Engineer: The target is a CxxC-containing protein-disulfide isomerase from Chitinophaga.

Target sequence: MEAHTEVKNSTALEVVCYTDPLCCWSWAFEPVLRQLKEEYHVSIRYCMGGMLSSWKHYHDALQAVSRPLQMGPVWMQARQMTGAVIDDKIWFRDPPASSYPACVAVKTAGLQSPEMEEKYLYLLWEAVMVKGKNIAKKEVLLDLAAALETGLPGSFSADSFDIQLGCKATVDAFRSDLQEVSYRRIERFPSLLLTARRTGQALLLTGNRPIDEVMKGMEKVLNS

Starting minibinder sequence: MLTEEEKNKGRWELYLEFSKEFAALSAIKEALKKFGASKEAVEKVEKMIDEAMEKLFKEYKAIE

Analyst: All structures and outcomes here are computed predictions, untested by experiment.

Engineer: What does the mutation E64D do to the starting binder?

Analyst: Glu64, at the binder's C-terminus, rests against target Phe92 and forms a salt bridge with target Arg93. Shortening it is predicted to be very damaging, and the model cannot place the binder reliably. Aspartate keeps the charge but is one methylene shorter, so it may not reach both partners. The starting design remains the template, the one on which further mutations are made.

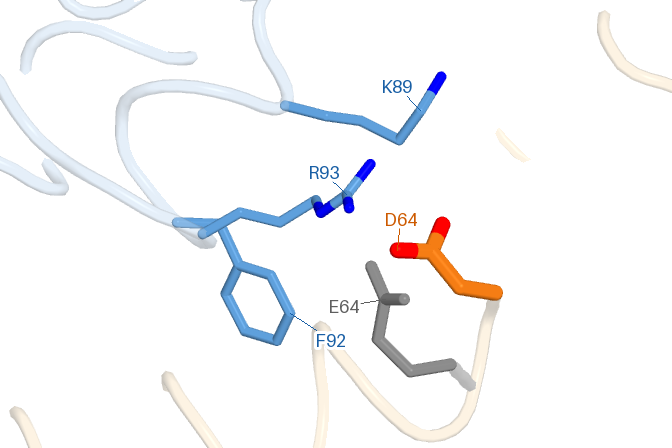
E64D beside target Lys89, Phe92 and Arg93, with the old side chain in gray, the new one in orange and target residues in blue. Each close-up shows one of several predicted models, with close polar atoms joined by dashes; the text counts only contacts that most of the models share.

Engineer: What about F57V+E64D?

Analyst: This pairs the same shortening with a change at Phe57, which contacts target Leu69 and Phe92 from the binder's second helix. The design is a poorer predicted binder than the template. The drop is smaller than with E64D alone, but without a dependable bound structure, the contacts cannot say why valine softens it.

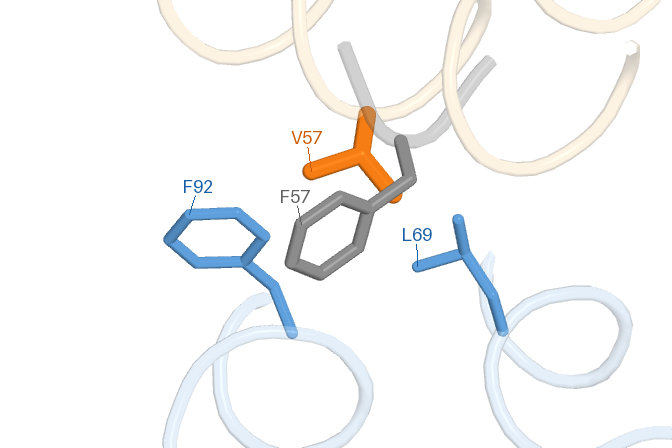
F57V with target Leu69 and Phe92.

Engineer: How does E46G+F57N fare?

Analyst: Both sit in the second helix, where Glu46 pairs with target Arg67 and Phe57 covers target Leu69 and Phe92. Predicted affinity falls steeply, leaving the binding mode uncertain. Glycine removes a charge and tends to loosen helices, while asparagine puts a polar group against a hydrophobic patch. Either could be responsible.

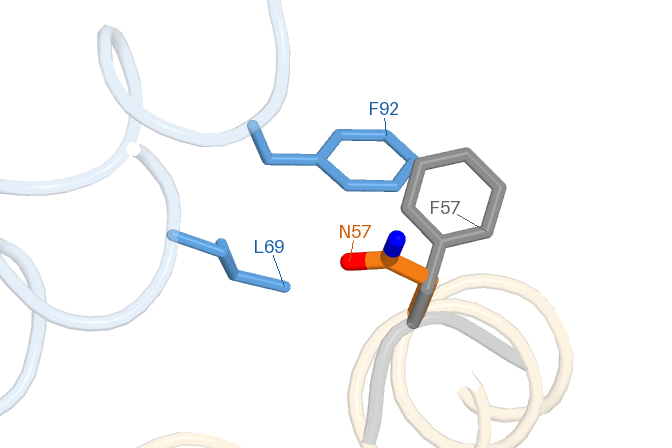
F57N laid onto the template's pose, near target Leu69 and Phe92.

Engineer: And Y60F+E64D?

Analyst: Tyr60, late in the second helix, leans on target Phe92, as does the binder's Glu64 with its salt bridge to target Arg93. The calculation strongly disfavors the pair and finds no convincing complex. E64D does great harm by itself, so this says little about removing the tyrosine hydroxyl.

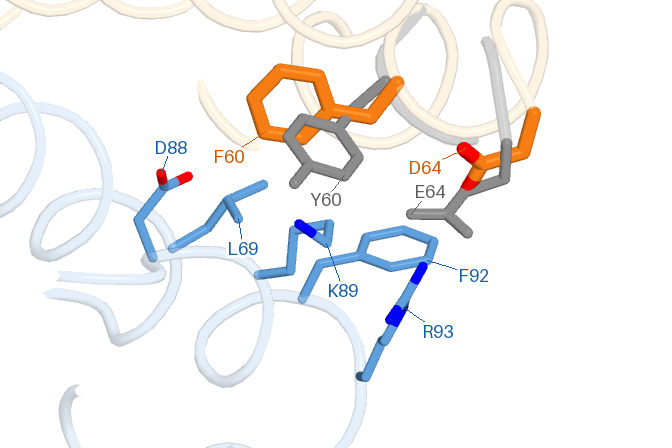
Y60F+E64D overlaid on the template's pose, with target residues including Leu69, Phe92 and Arg93.

Engineer: What happens with E4Y+E64G?

Analyst: Glu4, early in the first helix, only grazes target Lys89, whereas Glu64 engages target Phe92 and Arg93. This design is expected to reduce affinity greatly, and its placement is unresolved. Removing acidic side chains near a basic stretch of the target is a plausible cause, though the mutations cannot be judged separately.

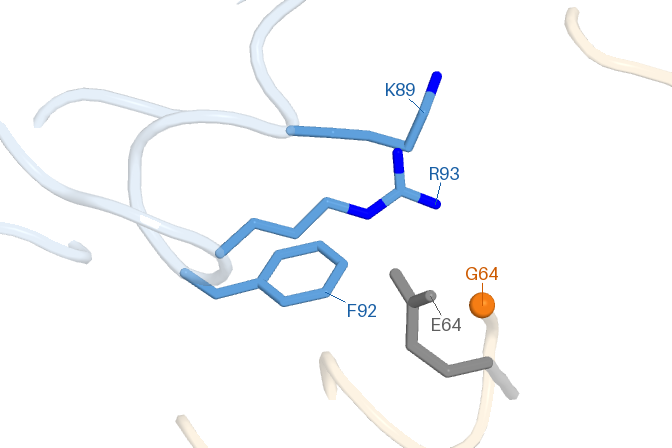
E64G near target Lys89, Phe92 and Arg93.

Engineer: What does F22Y do?

Analyst: Phe22 in the first helix lies against target Gln70. Adding a hydroxyl makes a much poorer predicted binder, with no trustworthy pose. There may be too little room for a longer side chain, or the hydroxyl may be buried without a partner.

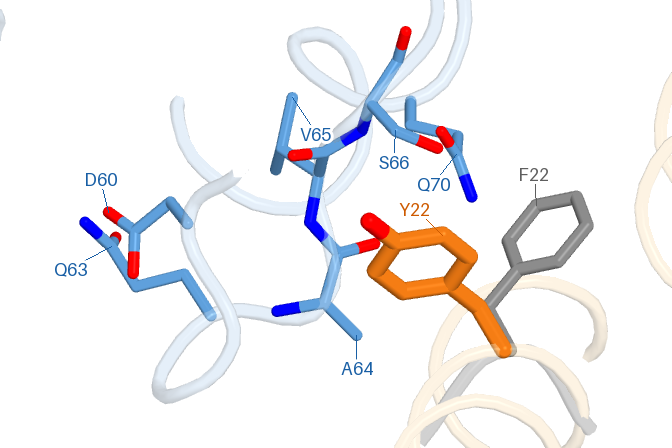
F22Y laid onto the template's pose, among target residues including Ala64, Ser66 and Gln70.

Engineer: How about R11K?

Analyst: Arg11, in the first helix, sits close to target Lys89 and Arg93, which share its positive charge. Lysine is predicted to be highly damaging, and no clear docking emerges. The starting contacts don't explain this. Lysine keeps any repulsion while giving up the flat guanidinium group and its wider hydrogen-bonding options, which may matter here.

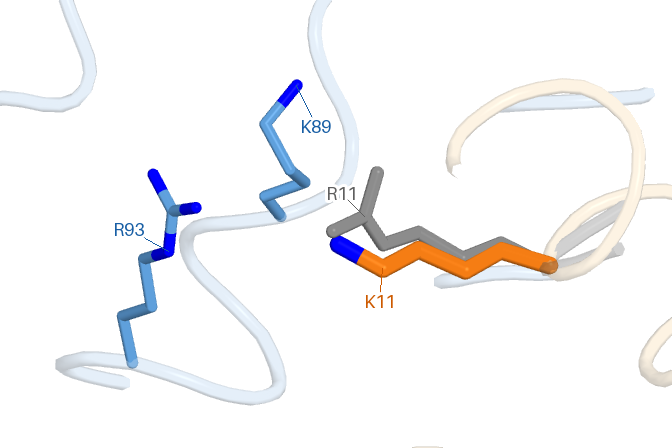
R11K overlaid on the template's pose, beside target Lys89 and Arg93.

Engineer: And Y60F by itself?

Analyst: Here only the hydroxyl goes from the binder ring that touches target Phe92. Predicted affinity falls, though less than when E64D accompanies it, and the bound arrangement is uncertain. An aromatic ring alone does not seem to reproduce what tyrosine offers, but the contacts show no hydrogen bond to the target that would account for the loss.

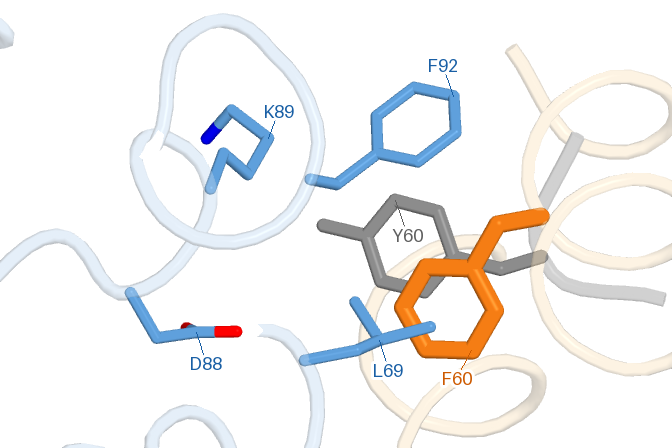
Y60F with target Leu69, Asp88, Lys89 and Phe92.

Engineer: What comes of F22L?

Analyst: This swaps the binder's ring against target Gln70 for a smaller aliphatic side chain. It is expected to enhance affinity greatly, and the design becomes the template. Leu22 only brushes target Ala64 and Gln70, but contacts shift along the first helix. Binder Trp12 gains target Pro73, while binder Tyr15 settles against target Leu69 and hydrogen bonds to its backbone, giving up a bond to target Asp88. Less bulk at position 22 probably lets the helix seat better, which would also fit the result with the larger tyrosine.

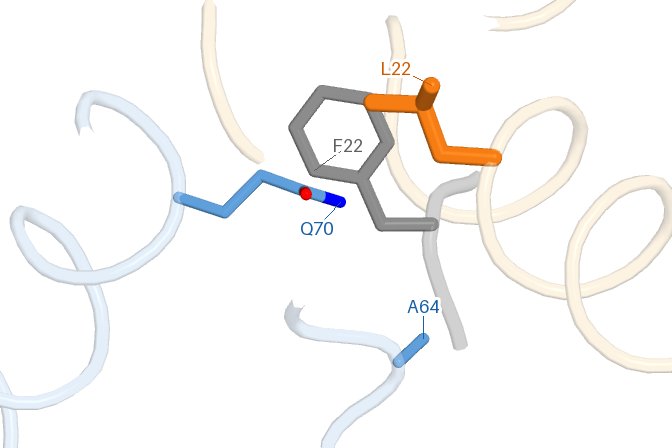
F22L beside target Ala64 and Gln70.

Engineer: On that template, what does E4Q+F57L do?

Analyst: Binder Glu4 now has a salt bridge to target Lys89, and binder Phe57 still meets target Leu69 and Phe92. The combination is heavily disfavored by the calculation, with no reliable interface to inspect. Glutamine cannot keep the ion pair, and leucine may cover the hydrophobic patch less well, but their shares of the loss are unknown.

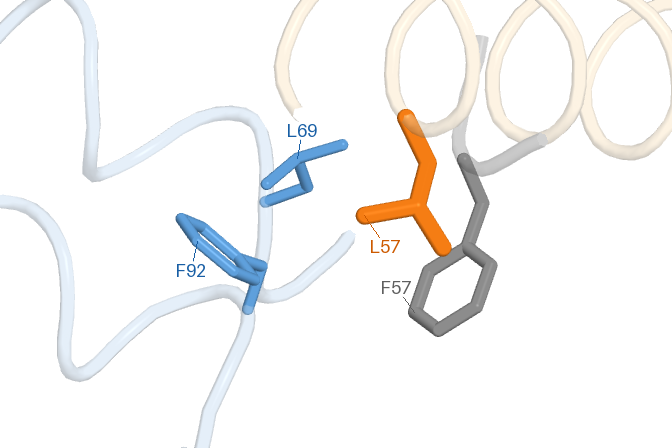
F57L with target Leu69 and Phe92.

Engineer: What about M53I+Y60I?

Analyst: In the second helix, Met53 contacts target Arg67, Leu69 and Gln70, and Tyr60 now contacts target Leu69 and Phe92. The pair is predicted to be advantageous, so both join F22L in the template. Each isoleucine keeps its predecessor's partners. Elsewhere, binder Arg11 gains a salt bridge to target Asp88 and contact with target Phe92, and binder Trp12 reaches target Gln80. The binder's Glu4 loses its salt bridge, and its Tyr15 leaves target Leu69. Compact hydrophobic side chains may let the helices settle more snugly, though neither mutation can be credited alone.

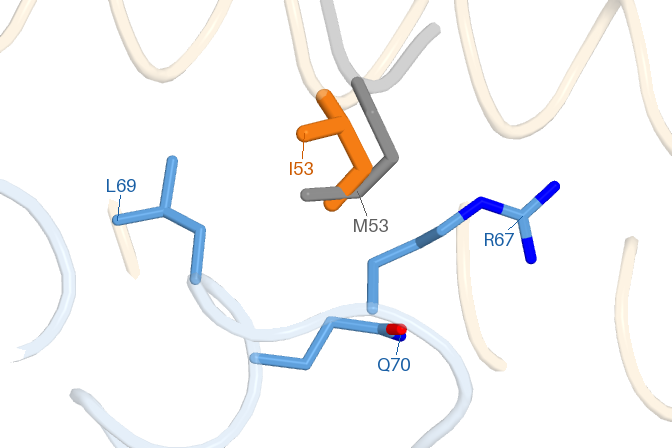
M53I among target Arg67, Leu69 and Gln70.

Engineer: How does F18Y compare?

Analyst: Phe18, in the first helix, has no consistent contact with the target. Tyrosine is predicted to be tolerated, with essentially no change. It finds no lasting partner either, which probably explains why the hydroxyl matters so little. The template keeps Phe18.

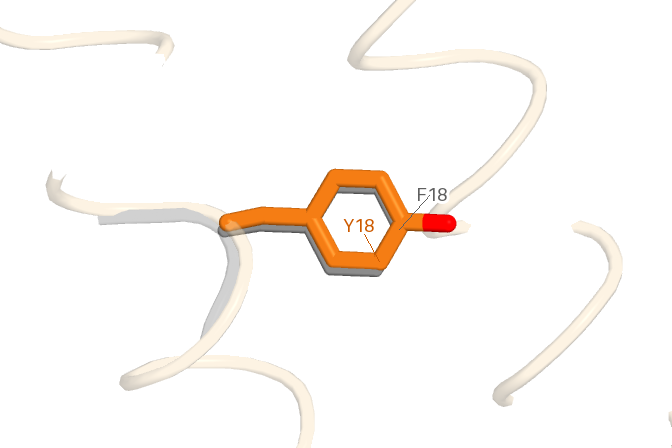
F18Y, with no target residue near enough to be drawn.

Engineer: And Y15F?

Analyst: Tyr15 in the first helix nestles against target Gly72, Pro73, Met76 and Asp88, and in this template it again hydrogen bonds to Asp88. Predicted affinity falls sharply, and the model loses a definite binding mode. The hydroxyl therefore seems important. Its partner may be flexible, since the F22L design does well with a bond to the target's backbone instead.

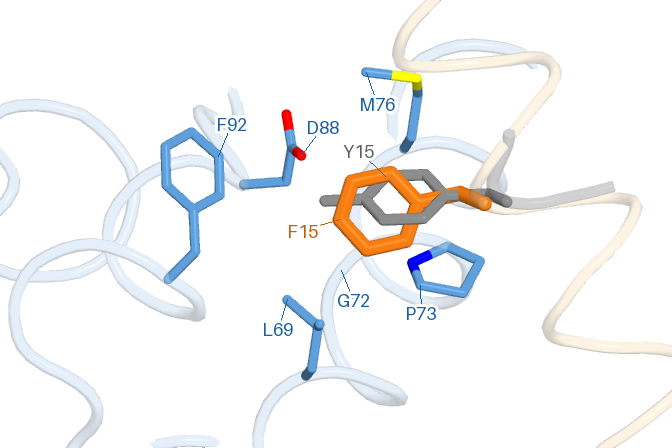
Y15F laid onto the template's pose, with target residues including Gly72, Pro73, Met76 and Asp88.

Engineer: What does N8Y bring?

Analyst: Asn8, in the first helix, lightly touches target Met76 and Arg79. Predicted affinity is about unchanged, and the mutation is not carried forward. Tyr8 lies against both residues and hydrogen bonds to target Gln80. However, binder Trp12 loses target Gln80, and binder Tyr15 trades its contact and hydrogen bond with target Asp88 for contact with target Leu69. The gains and losses may simply cancel.

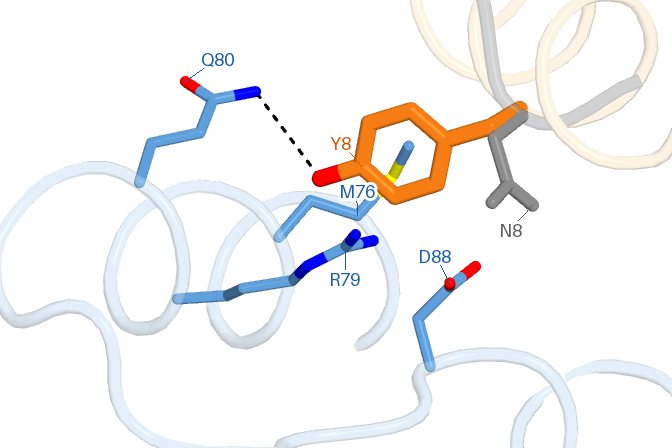
N8Y near target Met76, Arg79, Gln80 and Asp88.

Engineer: How about R11N?

Analyst: Binder Arg11 now pairs with target Asp88 and lies along target Lys89 and Phe92, despite sharing the lysine's charge. Asparagine gives a far poorer predicted binder that cannot be positioned with confidence. Being short and neutral, it probably supplies neither the salt bridge nor the packing. Together with R11K on the starting design, this suggests that arginine's reach and shape matter beyond its charge.

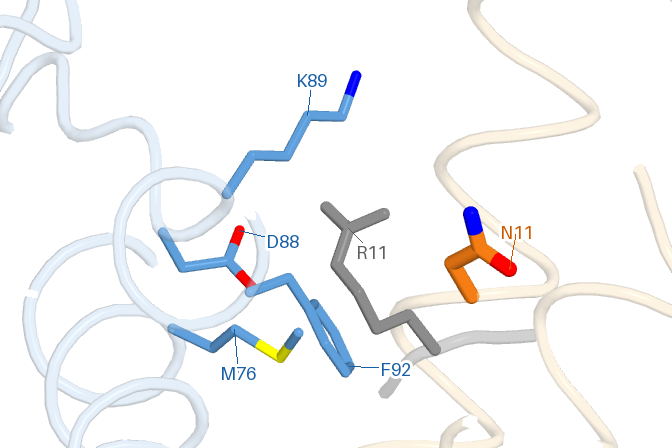
R11N with target Met76, Asp88, Lys89 and Phe92.

Engineer: What is the effect of I53W?

Analyst: Ile53 in the second helix fits against target Arg67, Leu69 and Gln70. The calculation strongly disfavors tryptophan and yields no credible complex. A site that accepts methionine or isoleucine is probably too tight for a rigid indole ring.

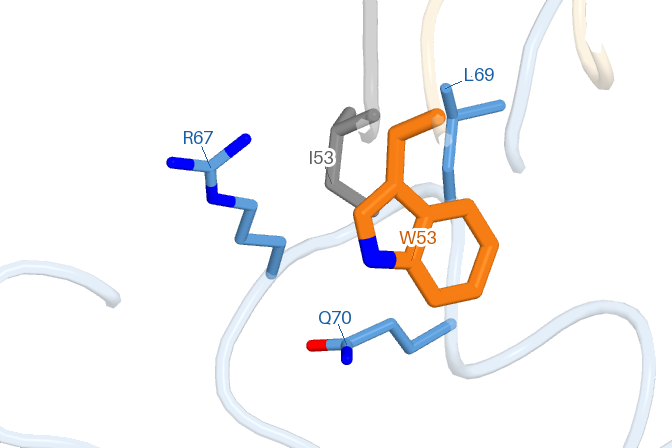
I53W among target Arg67, Leu69 and Gln70.

Engineer: And D50E?

Analyst: Asp50, in the second helix, forms a salt bridge with target Arg67. Lengthening it is expected to reduce affinity severely, and the new contacts cannot be read reliably. The charge is unchanged, so geometry is the likely issue: an extra methylene may carry the carboxylate out of position and adds flexibility.

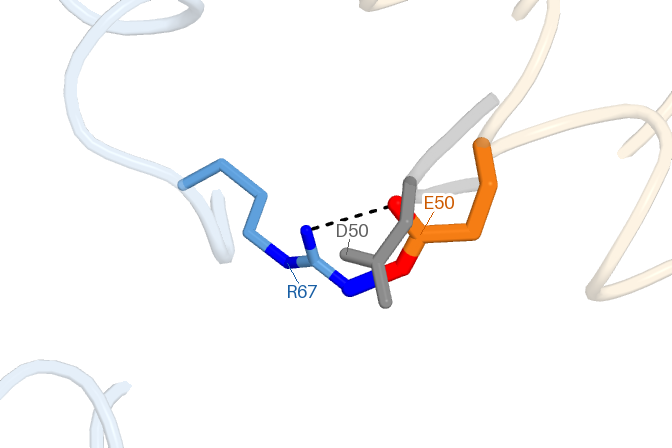
D50E beside target Arg67.

Engineer: What about E46W+L56Y?

Analyst: In the second helix, Glu46 holds target Arg67 through a salt bridge and a backbone hydrogen bond, while Leu56 touches target Leu69. The pair is predicted to be very damaging, with no well-defined pose. Tryptophan removes an acidic partner for the arginine, and tyrosine may crowd target Leu69. Either or both could explain the result.

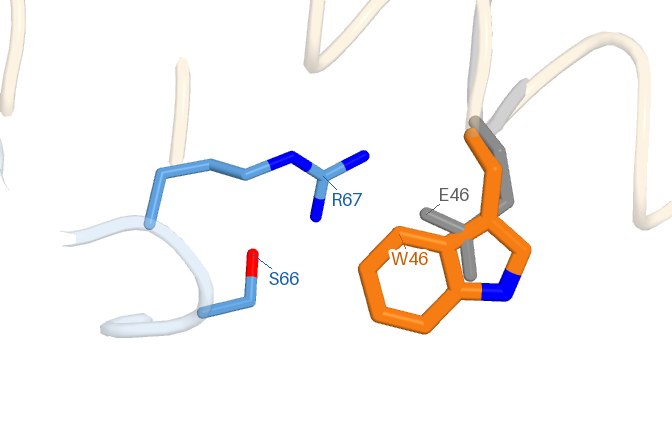
E46W overlaid on the template's pose, near target Ser66 and Arg67.

Engineer: Which design is best overall?

Analyst: It is the one carrying F22L+M53I+Y60I, a far better predicted binder than the starting design, with a confidently modelled interface.

Final sequence: MLTEEEKNKGRWELYLEFSKELAALSAIKEALKKFGASKEAVEKVEKMIDEAIEKLFKEIKAIE

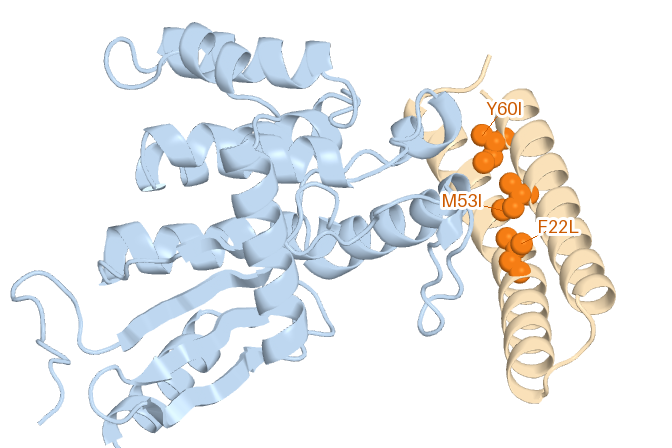
The whole final complex, with the target in pale blue, the binder in pale orange and the side chains changed by F22L+M53I+Y60I as orange spheres.

Engineer: What does this target want from a binder?

Analyst: The predictions favor a closely fitted hydrophobic face with precisely placed charges around it. On the binder's first helix, they favor Arg11 reaching target Asp88 and Phe92, and Tyr15, with its hydroxyl, beside target Gly72, Pro73, Met76 and Asp88. Binder Trp12 also covers target Pro73, Met76 and Gln80, though no mutation tests it. At binder position 22, next to target Gln70, leucine is preferred to either aromatic residue.

On the second helix, they favor isoleucines at 53 and 60, taken together, with Leu56 and Phe57 completing the surface over target Leu69 and Phe92. The binder's Glu46 and Asp50 hold target Arg67, and its terminal Glu64 meets target Arg93.

The predictions argue against large rings at binder positions 22 and 53, and against assuming that a similar residue will serve: R11K, Y15F, D50E and E64D all carry large computed penalties. Every design replacing binder Glu46 or Phe57 is also disfavored, though always with another mutation present. Tyrosine at binder position 8 or 18 is tolerated but brings no predicted gain.